The target is a GIY-YIG nuclease family protein from Gammaproteobacteria.

Target sequence: MWSLYLVRTACDRLYTGITTDVERRFRQHSKGRGAKALRGKGPLTLEFHTPIGDRAQASRVEYRVKQLTRAQKEAVLIRQALPEHCLEPL

Starting nanobody, numbered sequentially along the chain: QVQLQESGGGLVQPGGSLRLSCAASGTTLETSRMGWYRQAPGKERELVASIGGIRKTYYAESVEGRFTISRDNVKNTLYLQMNSLKPEDTAMYYCRDYLHYSWGQGTQVTVSS

A model of the two together, with the target as the first chain:
């Protein structure tokens, strides 16, 4: 089961990722052992995560979420749900 | 193991105030978005307010300007200050840890004359 997540950096940037274990991956990022883009950007906060499906589905959703505007990503955090168009099949 | 304990609910007259608390253990509140939700009888559970990184807050339109979410990282406690309470604010209030999808047991708020 792959999940999509959003992390907020101390400089107010939103990072999109996918993983099979959100808590473990978030700890890796927080310890500077995760994505290079997040190293030295702490303290980090986990703003959102949701299960998606297999890796192919999650990768497609990740790509679509990365294309969202900042306002649209903030709306995800308010609603605690992805926009339906991000979840549509090919 | 995450545990969330809400307190501070009660019976209050319209226009009154209450402060809800959510004590957390097994998690650090500052590393995850936290939220307050409420559920009135016969209605769906709804988001009231949430607070995330760099103290980003969100409020339901129905409570904006009246309610304030905050957290105390030293006490590891989430708060909801509720002012100018109305009868439609009557509900069971729950806190939530978004990292673990954890809920507390709830605290009842009743606003009636």
């Amino acid at each position: 089961m792959w999940s999509l997540y959003l992390v907020r950096t101390a400089c107010d940037r939103l990072y999109t990722g996918i993983t099979t274990d959100v808590e473990r991956r978030f700890r890796q990022h927080s310890k500077g052992r995760g994505a290079k883009a997040l190293r030295g950007k702490g303290p980090l906060t986990l703003e959102f995560h949701t299960p998606i499906g297999d890796r192919a589905q999650a990768s497609r959703v990740e790509y679509r979420v990365k294309q969202l505007t900042r306002a649209q990503k903030e709306a995800v955090l308010i609603r605690q749900a992805l926009p339906e168009h991000c979840l549509e099949p090919l | 193991q995450v545990q969330l304990q809400e307190s501070g609910g009660g019976l209050v007259q319209p226009g009154g105030s209450l402060r809800l608390s959510c004590a957390a253990s097994g998690t650090t509140l500052e590393t995850s978005r936290m939220g307050w939700y409420r559920q009135a009888p016969g209605k769906e559970r709804e988001l009231v307010a949430s607070i995330g990184g760099i103290r980003k807050t969100y409020y339901a339109e129905s409570v904006e300007g009246r309610f304030t979410i905050s957290r105390d990282n030293v006490k590891n406690t989430l708060y909801l200050q509720m002012n100018s309470l109305k009868p439609e604010d009557t509900a069971m209030y729950y806190c939530r840890d978004y990292l673990h999808y954890s809920w507390g047991q709830g605290t009842q708020v009743t606003v009636s004359s």

All structures and binding outcomes here are computer predictions, not measurements.

The first variant, T31M/R33P in CDR1, comes out far behind the starting design in the prediction, with no reliable docked position. In the starting template, binder T31 rests against target F26, R33 forms a salt bridge with target E47, and both hydrogen-bond to target L46, backbone to backbone. Proline has neither a charge nor a backbone NH, which makes it the likelier culprit.

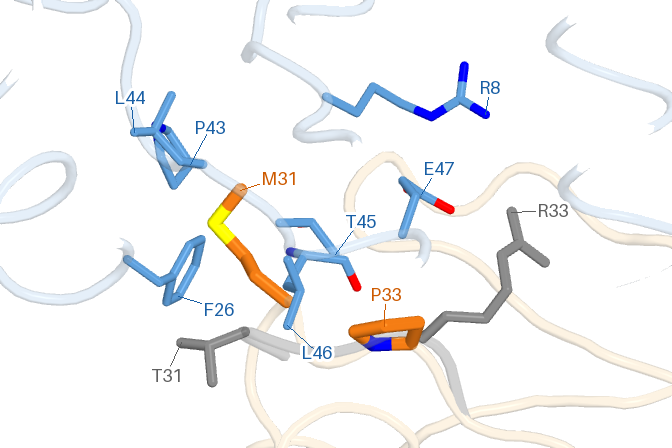
R33P and T31M laid onto the template's pose near target F26, L46 and E47, with old side chains gray, new ones orange and target residues blue. These views use one predicted model apiece and draw its polar contacts as dashes; the discussion ignores those that don't recur across predictions.

With R33K/G53S, predicted affinity is much lower and the model cannot settle on a complex. Both positions normally engage target E47, R33 through its side chain and G53, in CDR2, through its backbone. Lysine keeps the charge but not arginine's flat, multi-donor tip, and serine adds a side chain where there may be little room.

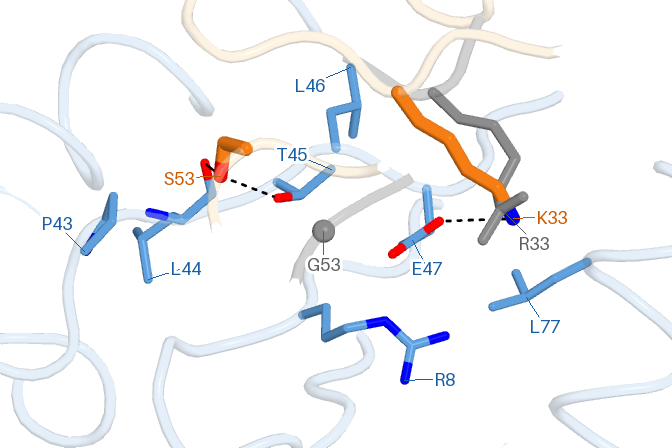
R33K and G53S, with target R8, T45, L46 and E47.

R33L/L99Y also falls far behind in the prediction and yields no trustworthy pose. Leucine at 33 cannot pair with the charge of target E47. In CDR3, the template's L99 lies against target E23 and L46, where tyrosine would add a ring and a hydroxyl. Either change could be responsible.

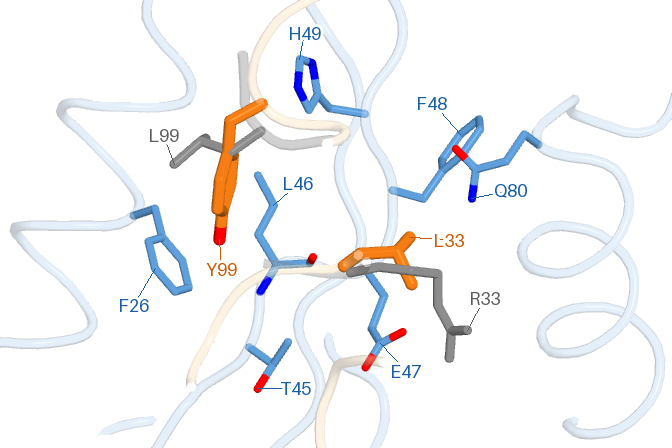
L99Y and R33L laid onto the template's pose, near target L46, E47 and H49.

Predicted affinity drops sharply for Y58R/Y98D/Y101H, which has no convincing placement on the target. Binder Y58 had hydrogen-bonded to target E74 and leaned on L77 and I78, Y98 had packed against target Q80, and Y101 had both packed on and hydrogen-bonded to target H49. Trading these broad rings for charged or smaller groups plausibly gives up too much packing.

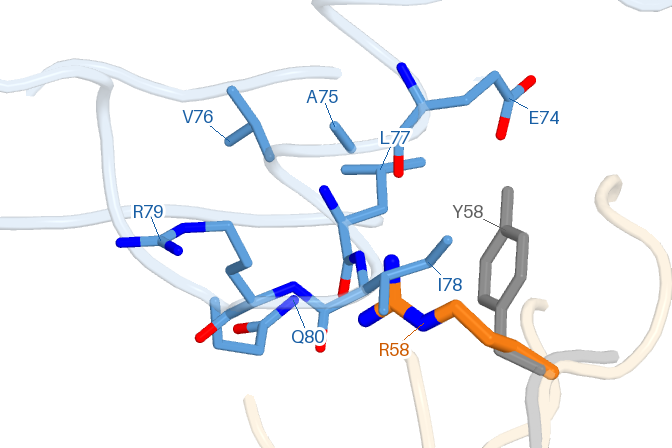
Y58R laid onto the template's pose, beside target E74, L77 and I78.

G53Y/Y58F/Y101L ends up well behind the template in the prediction, though it still docks. Binder Y53 reaches target P43, but the backbone hydrogen bond to target E47 disappears. F58 retains only target I78, and L101 touches target H49 without hydrogen-bonding to it. Binder I54 also slips off target D12. The greasier side chains apparently cannot make up for the lost polar contacts.

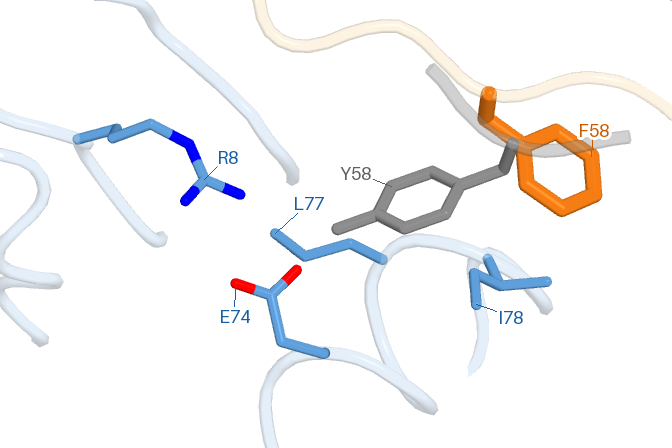
Y58F, with target R8, E74, L77 and I78.

For Y98K/Y101F, predicted affinity is far lower, and no dependable complex emerges. Lysine replaces the ring lying against target Q80, while phenylalanine keeps the ring at 101 but lacks a hydroxyl to offer target H49. That small group may matter, although this pair does not isolate it.

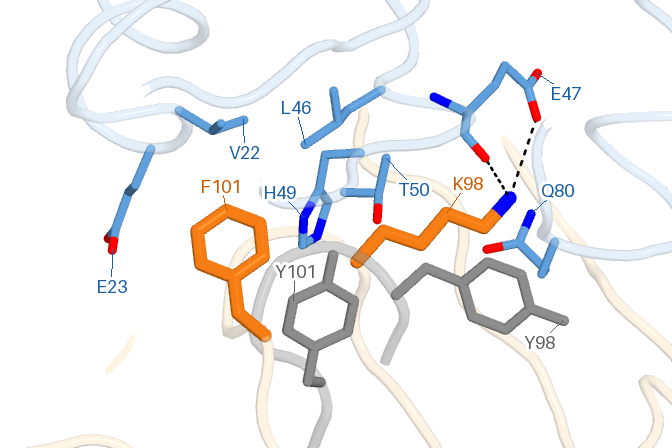
Y98K and Y101F, with target H49, T50 and Q80.

T31L/S32F comes out ahead in the prediction. Binder S32 only grazed target T45 and L46, whereas F32 packs against L46. L31 loses the contact with target F26 but preserves the backbone pairing with L46. Elsewhere, binder L99 leaves target L46, and Y101 exchanges a hydrogen bond to the target's H49 side chain for one to Q80. Covering a hydrophobic target residue with a ring is a plausible source of the gain. Both changes go into the template.

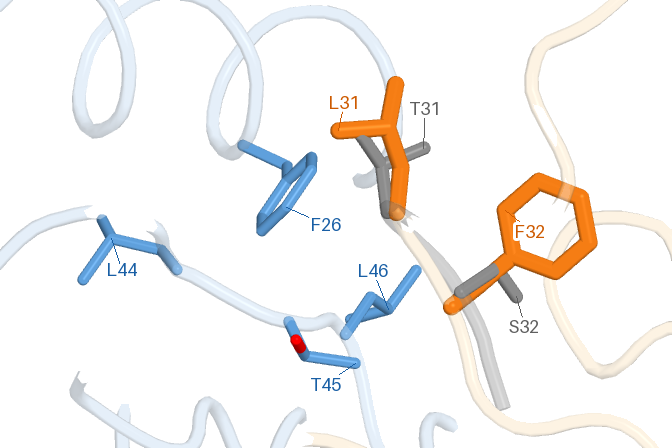
T31L and S32F, with target F26, L44, T45 and L46.

Against this new template, G53A/L99I has much lower predicted affinity. Binder I99 keeps the contacts with target E23 and H49 and even reaches L46. However, A53 packs on target T45 and bonds to it instead of E47, while binder F32 loses target L46 and I54 loses target D12. This suggests that an added methyl at 53, a branched residue at 99, or both, shift how the loops sit.

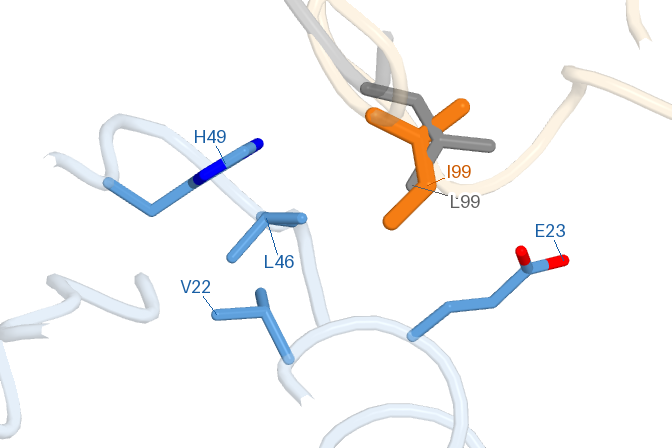
L99I, with target V22, E23, L46 and H49.

L31T/G52S/L99S trails by a wide margin in the prediction, and its placement is uncertain. Threonine at 31 docked in the starting design, so suspicion falls more on the other changes. Serine at 99 removes most of the side chain that lay against target E23, and serine at 52 adds bulk where glycine just brushed target T45 and E47.

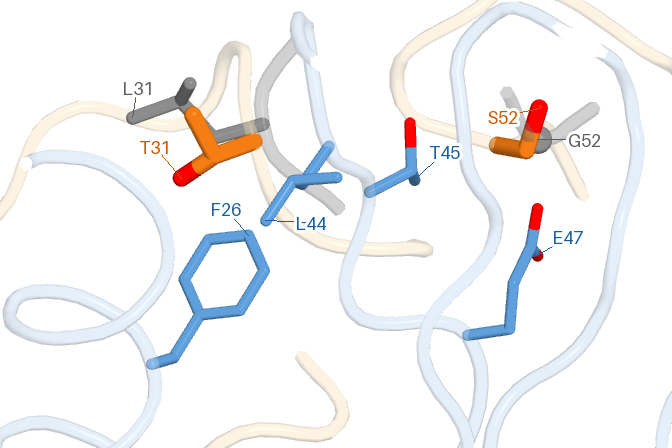
L31T and G52S, with target F26, L44, T45 and E47.

Predicted affinity is also far lower for L31F/R33Y, for which the model finds no clear binding mode. Both positions take part in the backbone pairing with target L46, and both now carry bulky rings. Tyrosine also cannot replace the salt bridge from binder R33 to target E47.

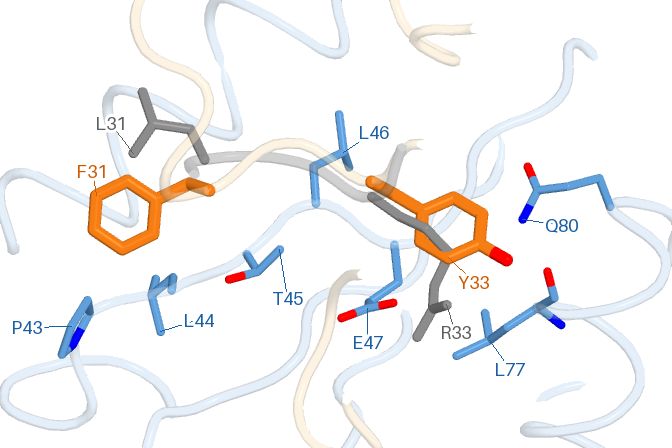
R33Y and L31F laid onto the template's pose, near target T45, L46 and E47.

R33A/G52T comes out behind in the prediction, though less severely, and stays docked. Binder A33 keeps the backbone bond to target L46, and both it and T52 pack on target E47, but the salt bridge there is gone. Binder K56 gains a salt bridge to target E74 and leaves R8, while F32 comes off target L46. Arginine at 33 therefore seems helpful without being essential for docking.

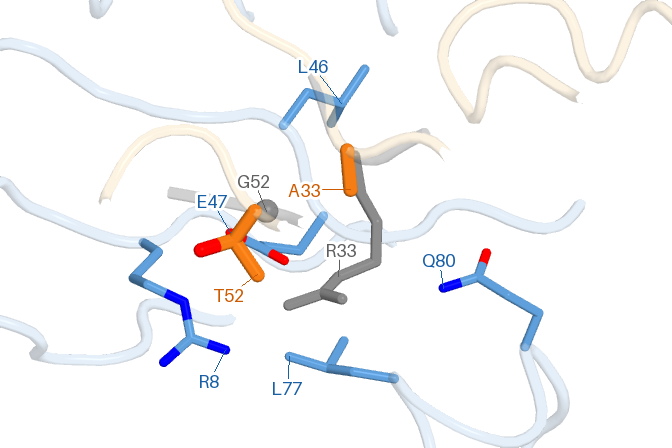
R33A and G52T, with target R8, L46 and E47.

L31M/I54L raises predicted affinity. Binder M31 regains the contact with target F26 and keeps the backbone pairing with L46, perhaps because its flexible chain can reach the ring. In CDR2, L54 covers the same target residues as isoleucine did, R8, A10 and D12, so the contacts do not show what it contributes. Both changes are carried forward.

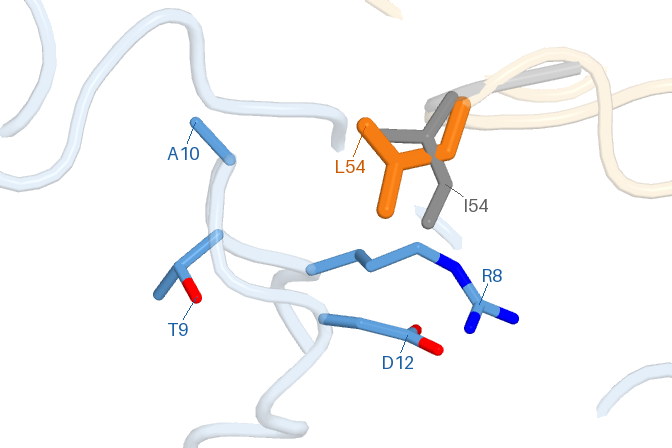
I54L, with target R8, T9, A10 and D12.

L29V/M31L/L99F moves ahead of that template in the prediction. Where binder L99 packed only on target E23, F99 spreads over V22, E23, L46 and H49 and keeps the backbone bond to H49. L31 gives up target F26, but binder F32 now covers it, and R33 gains target L77. Position 29 has no lasting target contact before or after.

Binder Y101 recovers its bond to the target's H49 side chain and drops the one to Q80, while Y98 and H100 lose their hydrogen bonds to target H49 and E23, respectively. Broader packing by F99 probably outweighs those losses, although it is not tested alone. This variant becomes the template.

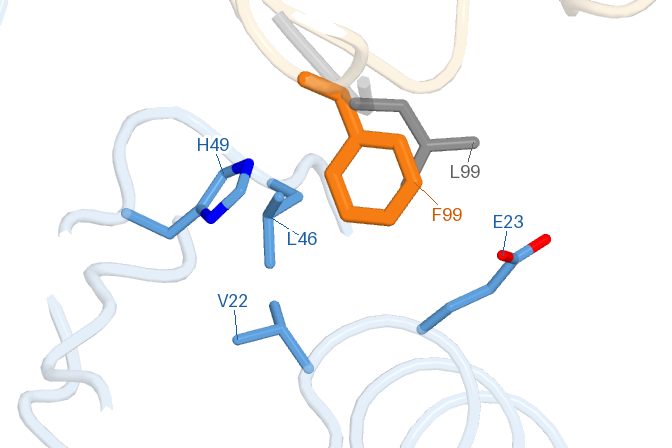
L99F, with target V22, E23, L46 and H49.

G53I/F99I lands far behind in the prediction, without a credible pose. Isoleucine at 99 cannot match the flat ring that spanned target V22, E23, L46 and H49. At 53, it places a branched side chain right where the binder's backbone bonds to target E47, and crowding there may compound the loss.

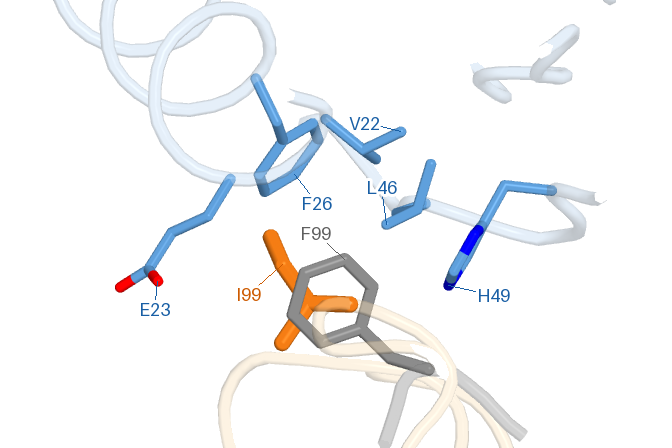
F99I, with target V22, E23, F26, L46 and H49.

With G53K/Y58R/Y101F, predicted affinity is again much lower and the docking is unreliable. Binder Y58, which by now packs only on target I78, becomes charged, as does G53. That adds positive charge to a loop already close to target R8 and R70. F101 also lacks the hydroxyl for bonding to target H49, so several explanations remain open.

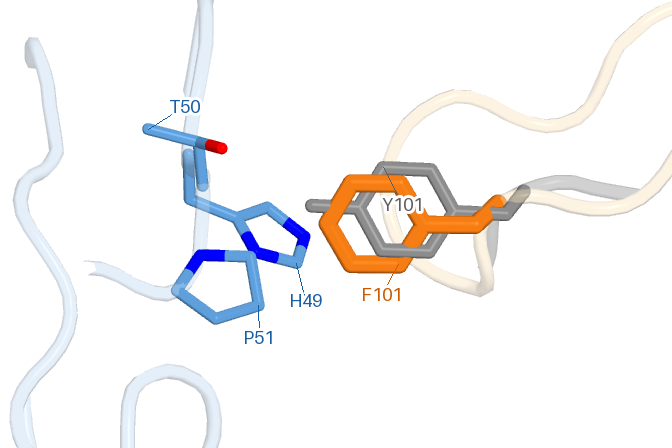
Y101F, with target H49, T50 and P51.

L31F/Y101H comes out behind the template in the prediction while remaining docked. Binder F31 reaches target F26 and keeps the backbone pairing with L46. The shorter H101, however, hardly meets target H49, where tyrosine had packed and hydrogen-bonded to both side chain and backbone. That loss likely outweighs any gain at 31.

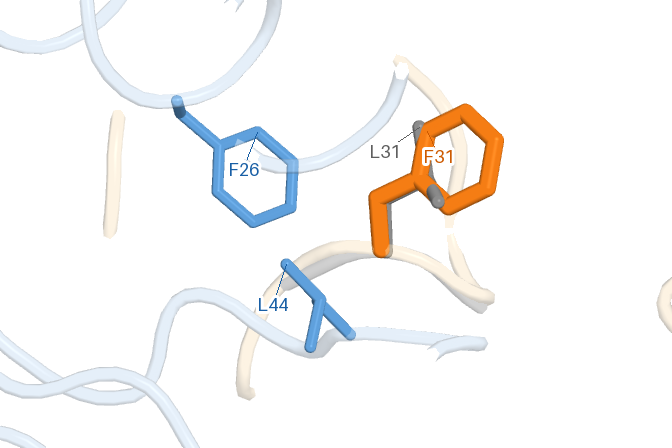
L31F, with target F26 and L44.

The best design overall is the template established by L29V/M31L/L99F, which differs from the start by L29V/T31L/S32F/I54L/L99F. Its predicted affinity is far higher than the starting nanobody's, and its interface is modelled with confidence.

Final sequence: QVQLQESGGGLVQPGGSLRLSCAASGTTVELFRMGWYRQAPGKERELVASIGGLRKTYYAESVEGRFTISRDNVKNTLYLQMNSLKPEDTAMYYCRDYFHYSWGQGTQVTVSS

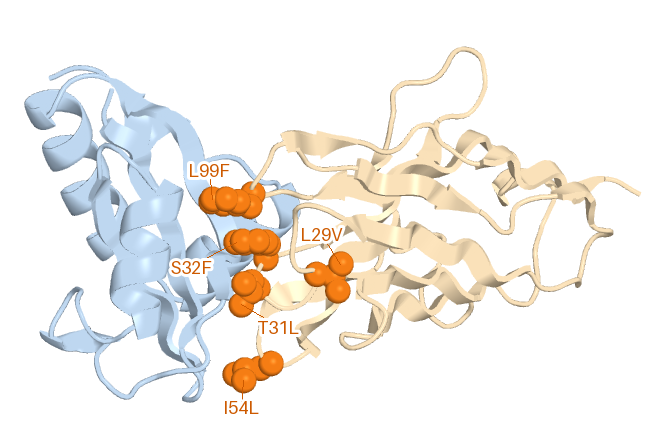
The final complex, with the target pale blue, the binder pale orange and the side chains that differ from the start as orange spheres.

For this target, the predictions favor backbone pairing along the strand carrying L46, E47 and H49, with hydrophobic packing around it. Binder positions 31 and 33 pair with target L46, G53 bonds to E47, and position 99 bonds to H49. Phenylalanine at binder 32 covers target F26 and L46, and phenylalanine at 99 fills the patch from target V22 to H49. Leucine and methionine at 31 both appear in improved designs.

The favored polar partners are binder R33 for target E47, K56 for target D12, and Y101 for target H49. Around the edges, binder L54 lies over target R8, A10 and D12, Y58 and framework L47 meet target I78, and Y98 rests on target Q80.

The predictions argue against replacing binder R33 or Y101, adding a side chain at G52 or G53, putting charges at 58 or 98, or using isoleucine or serine at 99. These changes always come with others, so the warnings are inferences, firmest for R33, G53 and Y101, where many different replacements all appear in variants with lower predicted affinity.